# Shaping a nanobody to a charged loop and its neighboring helices

A binder at this site has to fit small nonpolar patches set among charged and polar groups, and any polar group it strips of water needs a new partner. The site spans helical residues, an acidic loop and strands of a transcriptional regulator from unclassified Candidatus Margulisiibacteriota.

Target sequence: MVISKKNIRIAEVIKALGHAVRFQILAELLKVENDCNVSTIQKILKVPQSALSQHLTLLKNKGFLNSRSYGVERYYFIKDAKIKTYIRNLLAS

Starting nanobody (VHH): QVQLVESGGGLVQAGGSLRLSCAASERIDSRYDVGWFRQAPGKEREFVAAILIVFDYTDYADSVKGRFTISRDNNKNTISLQMNSLKPEDTAVYYCAANRGRPGYSYRRGYDHWGQGTQVTVSS

Here is the predicted structure of the unmutated complex.
Amino acid sequence: MVISKKNIRIAEVIKALGHAVRFQILAELLKVENDCNVSTIQKILKVPQSALSQHLTLLKNKGFLNSRSYGVERYYFIKDAKIKTYIRNLLAS
Amino acid sequence: QVQLVESGGGLVQAGGSLRLSCAASERIDSRYDVGWFRQAPGKEREFVAAILIVFDYTDYADSVKGRFTISRDNNKNTISLQMNSLKPEDTAVYYCAANRGRPGYSYRRGYDHWGQGTQVTVSS
């Protein structure tokens, strides 16, 4: 029996979201229209900056977030509307 | 396009208090961040306080923490700055600023809409 590509993808999504800090990051980023810099995210969540950076990097590498730089600051946002809809649905359940 | 008007400035003795108000021409909903900035003669404009409405989060410059409080009126057209324990160093023109979110926006800088300012003078 071969594990389906769909179920592998779903498992990766659940694994990436299976951390309270990472899920909270996504929930807060749903609230913004554009992006949010790392220092603001750190302040609203009160998570140590090194741990926050690791979570943000993981979420970006897994395809949930993108980032962009303005000067020396890095800003994060949810990658696309499909991901936003998925997270909204999870929050509504 | 939002327009902002500051009020409540004046002359006060050191140790005194003032309450500044920022009236907006339209409702300031969760899409807005509102900040207070100040500029003393011969100095650069500096960040004082901000309220990030969508996050229900406030932040302050280190120089004013514990003395100043930013708040949002229940009618949501007014943002206030309560300034306690005023020092001569707080003497400046105080500006209200607002932004409805932009790519690369930071609540400590990069605001699009500014009021004309209100003078605060703290005498010793």

Every structure and outcome here comes from computation, with no experiment behind it. Residues are numbered sequentially along each chain, without an antibody numbering scheme. Each trial changes the working design, meaning the best so far, and is compared with it.

## CDR1 and the target's loop and strands

Trial 1 makes R31N in CDR1, where the binder's arginine only grazes target E33. The variant ranks far lower and has no reliable binding pose. So faint a contact does little to explain the drop, and the starting design stays.

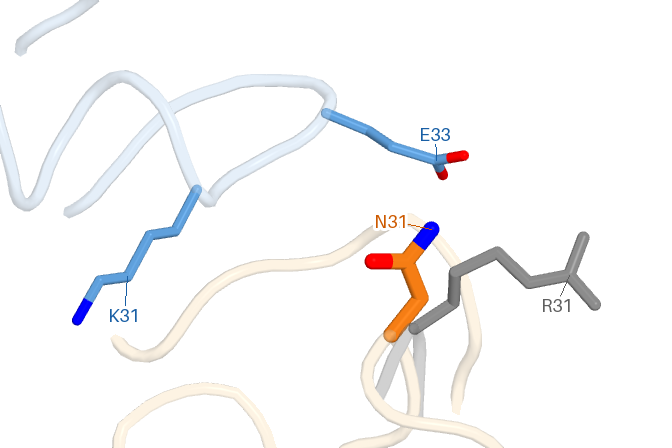
R31N, overlaid on the earlier pose near target K31 and E33, with the old side chain gray, the new one orange and target residues blue. These views use one predicted model apiece and draw its polar contacts as dashes; the text counts only contacts that most of the models share.

Trial 2 makes S106D in CDR3, replacing a serine that brushes target N37, E73 and Y75. The predicted effect is strongly negative, and no dependable pose emerges. A new acid near E73 may be repelled, at least in this version of the binder.

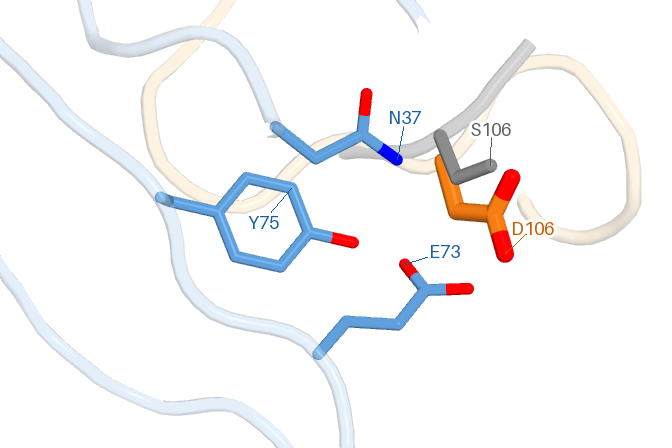
S106D, overlaid on the earlier pose near target N37, E73 and Y75.

Trial 3 pairs F55M in CDR2 with G104R in CDR3. The binder's F55 rests against target E28, K31, V32, C36 and I44, while its G104 backbone hydrogen-bonds to target D35 and Y75. The pair is predicted to be very harmful, leaving the pose uncertain. Losing the ring or crowding the glycine's position could each be responsible.

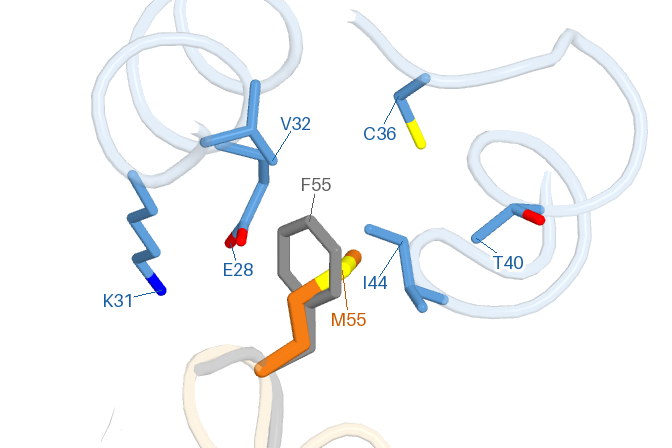
F55M, overlaid on the earlier pose among target E28, K31, V32, C36 and I44.

Trial 4 combines G104L, at the same hydrogen-bonding glycine, with R109H, which replaces the binder's salt-bridge partner for target E73. It ranks lower, without a trustworthy pose. Histidine is shorter than arginine and mostly neutral, so it may give up that attraction, but the leucine could also be at fault.

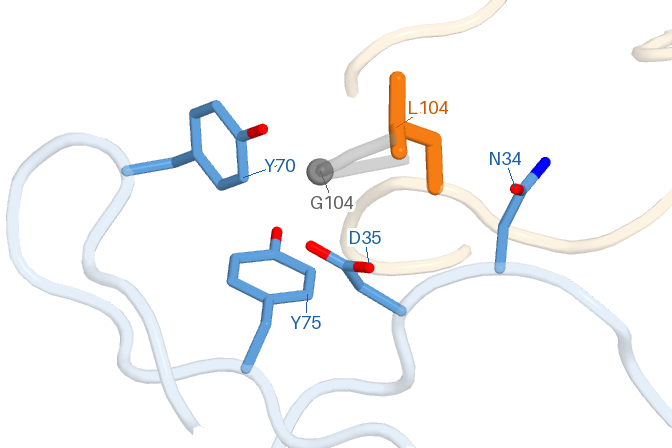
G104L beside target N34, D35, Y70 and Y75.

Trial 5 makes R31K, again replacing the arginine at the fringe of target E33. The variant is predicted to bind much more weakly, and its placement is unresolved. Keeping the positive charge is evidently not enough, though the contacts do not say why. The starting design remains the working design.

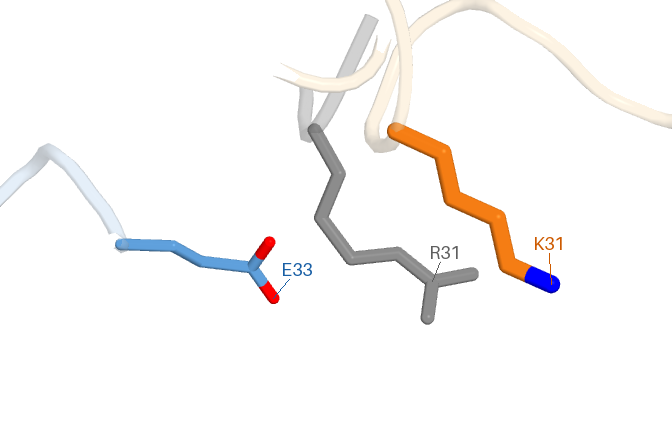
R31K, overlaid on the earlier pose beside target E33.

## CDR2 and CDR3 across the helices and loop

Trial 6 makes V54A and G101R. The binder's V54 leans on target K31, and its G101 forms a backbone hydrogen bond with target N34. The predicted effect is positive, and both changes enter the working design. A54 still meets K31, while R101 lies against target V32 and hydrogen-bonds to the backbone of D35. The binder's R100 also gains a salt bridge to target E33. Arginine plausibly suits this acidic loop, with a stem for packing and a tip that donates hydrogen bonds, but neither change is tested alone.

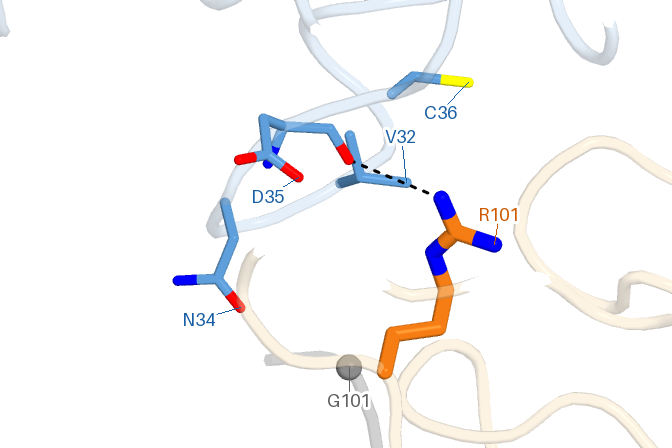
G101R with target V32, N34, D35 and C36.

Trial 7 makes Y107E, replacing a CDR3 tyrosine that hydrogen-bonds to target K43. The change is predicted to be harmful and is dropped. Although glutamate could in principle pair with that lysine, it sits against target Y70 instead. F55 gains contact with target T40, but three binder-to-target links vanish: R100 to E33, R101 to V32 and G104 to Y75. The tyrosine probably helps position all of CDR3.

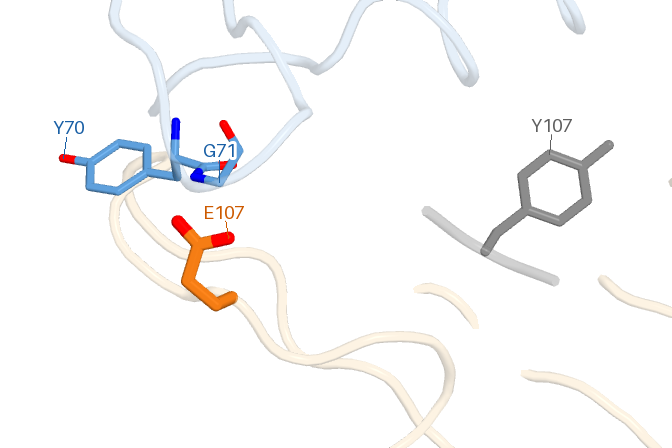
Y107E near target Y70 and G71, with the old binder overlaid on the new pose.

Trial 8 makes F55Y, adding a hydroxyl to the ring that sits among target E28, K31, V32, C36 and I44. This ranks far below the working design and yields no credible pose. The patch may offer the hydroxyl neither room nor a hydrogen-bond partner.

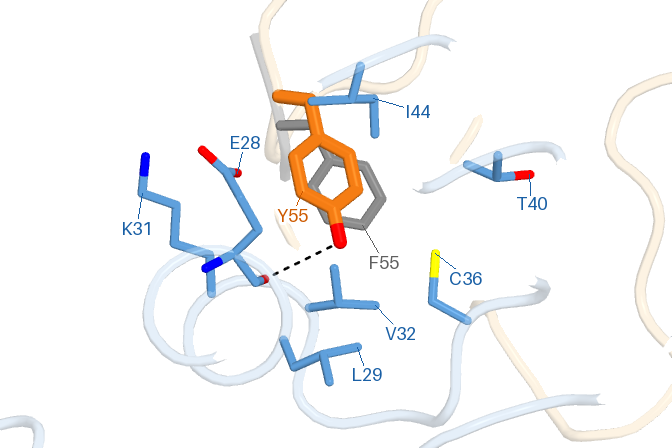
F55Y among target E28, K31, V32, C36 and I44.

## The strands around Y75

Trial 9 makes G104M at the glycine whose backbone bonds to target D35 and Y75. It is predicted to be harmless but no improvement, so glycine stays. Methionine keeps the D35 bond and settles against target R68, Y70 and Y75, perhaps offsetting the lost hydrogen bond to Y75. The position can therefore hold a sizeable side chain, which cautions against blaming bulk alone in trials 3 and 4.

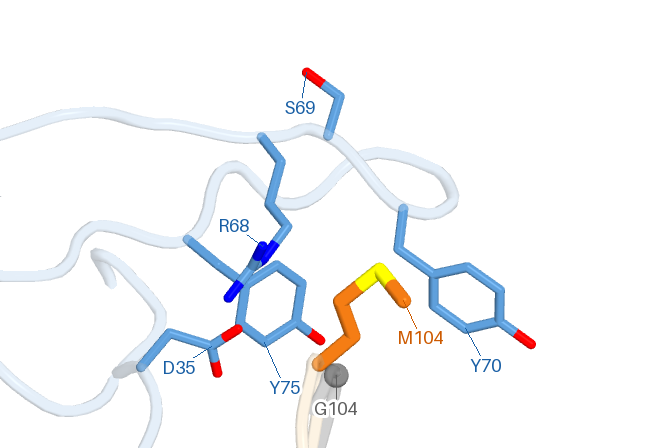
G104M with target D35, R68, Y70 and Y75.

Trial 10 changes that glycine with G104Q and adds Y105V, replacing a binder tyrosine in light contact with target N37 and Y75. The predicted effect is sharply negative, with no settled pose. A polar glutamine may fit less well than methionine, or valine's branching may disturb the loop backbone.

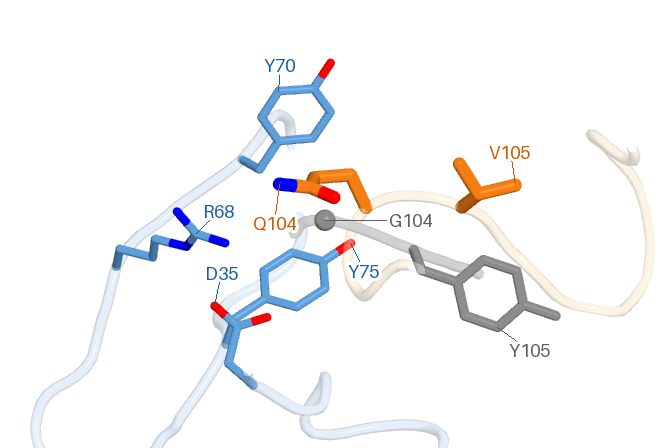
G104Q and Y105V near target D35, R68, Y70 and Y75.

## The helix bearing K43

Trial 11 makes L52I and Y57T in CDR2. The binder's L52 just reaches target T40, and its Y57 lies against target K43 and I44. The pair ranks lower and is not kept. I52 remains a marginal contact, and T57 only skims the residues that the ring covered. The binder's F55 and D59 gain packing on T40 and K43 respectively, but the Y107 bond to K43 and the R100 bridge to E33 disappear. Reduced coverage of the helix is a likely cost, though the changes are not separated.

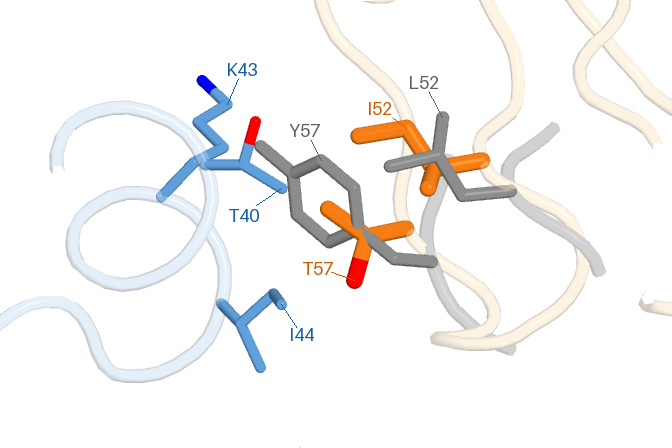
Y57T and L52I beside target T40, K43 and I44.

Trial 12 pairs L52W, at the leucine bordering target T40, with D59N, at the aspartate that salt-bridges to target K43. Much weaker binding is predicted, and no pose is convincing. Tryptophan may crowd the helix, while neutral asparagine cannot preserve the ion pair.

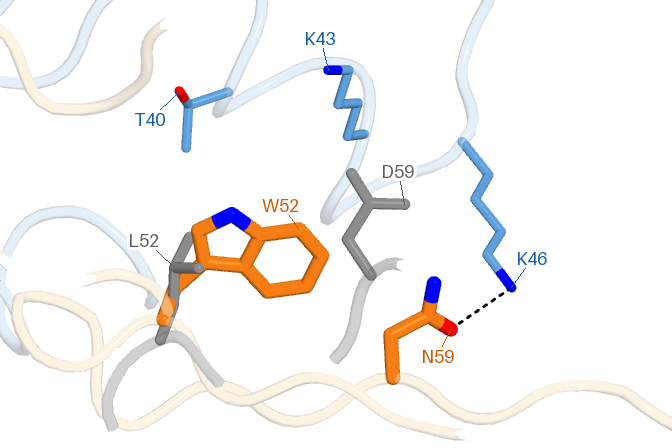
L52W and D59N near target T40, K43 and K46.

## The V32 patch and the adjoining loop

Trial 13 makes F55R, replacing the ring that contacts target E28, K31, V32, C36 and I44. The change is predicted to be severely harmful, and the binder has no well-defined placement. Even with acidic E28 nearby, a charged group seems a poor match for the nonpolar V32, C36 and I44.

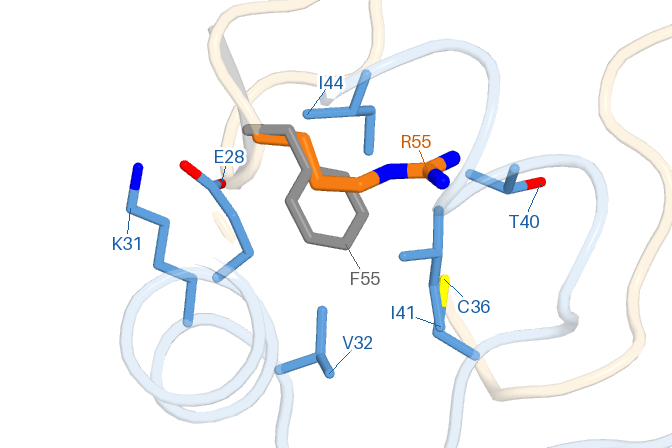
F55R, overlaid on the earlier pose among target E28, V32, C36 and I44.

Trial 14 makes P103K and Y105D. The binder's proline rests on target N34, and its tyrosine lightly touches target N37 and Y75. The variant ranks much lower, with its pose in doubt. It loses both proline's backbone restraint and an aromatic ring, and either might unsettle CDR3. The working design is still that of trial 6.

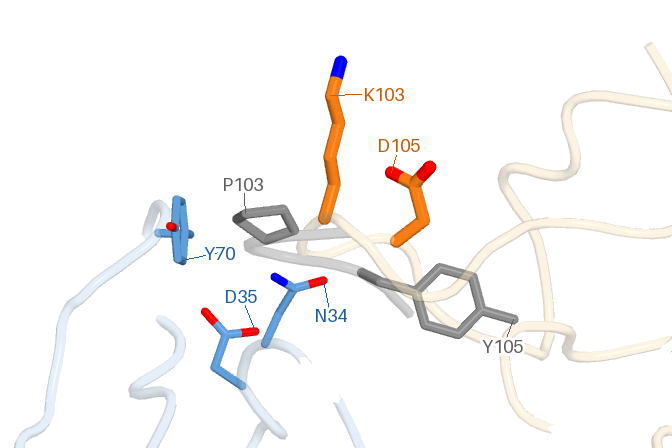
P103K and Y105D, overlaid on the earlier pose near target N34, D35 and Y70.

Trial 15 makes Y105W, at the same tyrosine on the edge of target N37 and Y75. This variant is predicted to bind much more tightly and becomes the working design. W105 forms a backbone hydrogen bond with Y75, while the R100 bridge to target E33 is lost. Because the new bond involves backbone, the larger ring may act indirectly by seating the loop against the strand. The contacts alone hardly explain so large a gain.

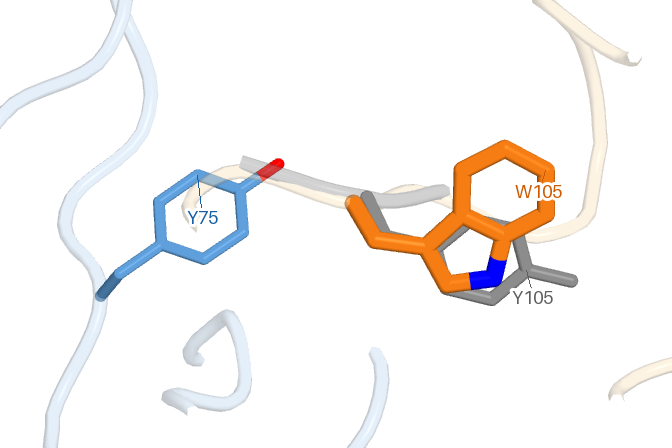
Y105W beside target Y75.

Trial 16 makes R102I and P103I. The binder's R102 brushes target N34 and D35, and its P103 lies on N34. The predicted effect is heavily negative, so both are discarded. I102 stays peripheral, and I103 meets target R68 instead of N34. R101 trades its bond to the D35 backbone for a backbone bond with N34, and R100 regains E33. The loop seems to shift unfavorably, which one recovered salt bridge does not repay.

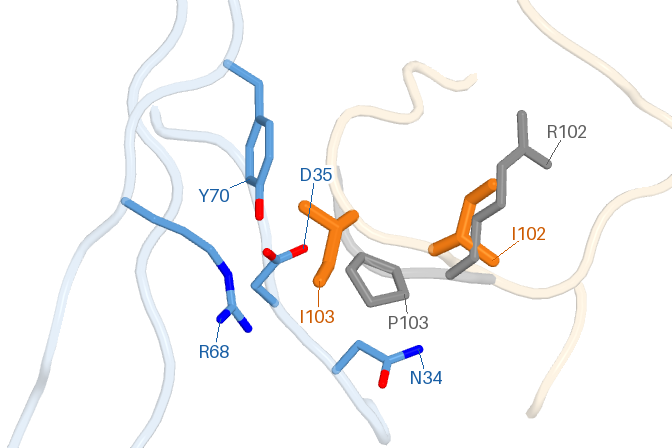
P103I and R102I near target N34, D35, R68 and Y70.

## CDR1, CDR2 and the surface around target K31

Trial 17 combines R31Q with S106D. In the working design, the binder's R31 has no persistent target contact, and its S106 grazes target N37 and Y75. The pair is predicted to be helpful, and both changes are carried forward. Q31 hydrogen-bonds to the backbone of target K31 and E33 and nestles against V32 and E33, while the R100 bridge to E33 returns. D106 sits near the like charge of target E73.

Glutamine is longer than asparagine and, unlike lysine, carries an amide, which may explain why it finds those backbone groups. However, trials 1, 2 and 5 used a different background, so whether D106 now helps or is merely tolerated is unknown.

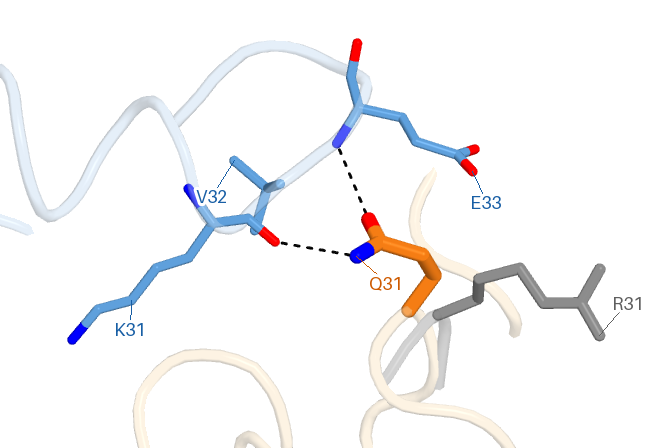
R31Q with target K31, V32 and E33.

Trial 18 makes A54L and F55L. The binder's A54 touches target K31, and its F55 covers target E28, K31, V32, C36 and I44. The variant ranks far lower, has no reliable pose and is set aside. Leucine might crowd position 54 or fail to match the ring's broad face at 55.

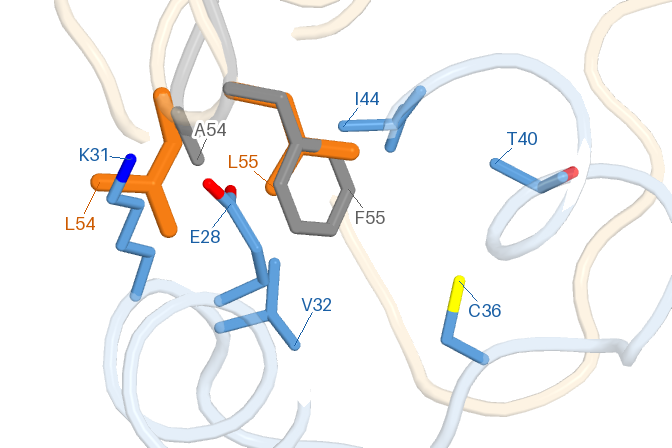
F55L and A54L, overlaid on the earlier pose near target K31, V32, C36 and I44.

## What the target asks of a binder

The best design is that of trial 17, carrying R31Q, V54A, G101R, Y105W and S106D. It ranks far higher than the start, and its interface is predicted with confidence.

Final nanobody: QVQLVESGGGLVQAGGSLRLSCAASERIDSQYDVGWFRQAPGKEREFVAAILIAFDYTDYADSVKGRFTISRDNNKNTISLQMNSLKPEDTAVYYCAANRRRPGWDYRRGYDHWGQGTQVTVSS

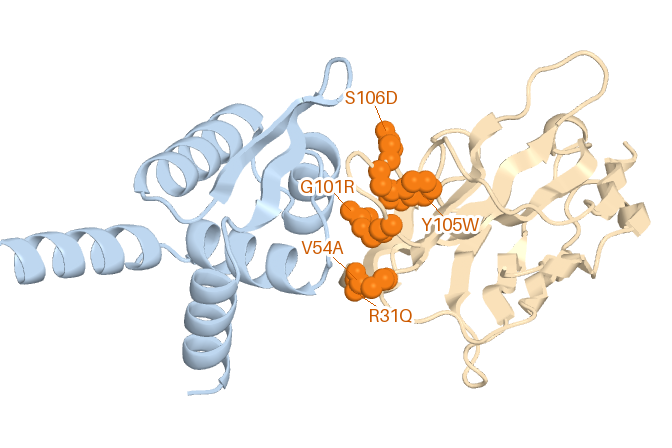
The final complex, with the target pale blue, the binder pale orange and side chains that differ from the start as orange spheres.

The predictions favor phenylalanine at binder position 55, over the patch around target V32, C36 and I44, with a small neighbor at 54. Along the helix bearing target K43, they favor the binder's Y57 for packing, D59 for a salt bridge and Y107 for a hydrogen bond.

For the target's acidic loop, the favored binder offers hydrogen-bonding side chains with room to pack, Q31 and R101, supported by the charge of R100 and the rigid P103. At target Y75, it offers backbone hydrogen bonds from G104 and W105. Methionine is tolerated at 104, and tryptophan at 105 is the only single change with a predicted gain.

The predictions argue against replacing F55, even with tyrosine, against an acid at 107, and against the combinations that remove P103, Y57, D59 or the ring at 105. An acid at 106, close to target E73, calls for caution, since it fares very poorly in the starting design and is favored only in company with the other retained changes.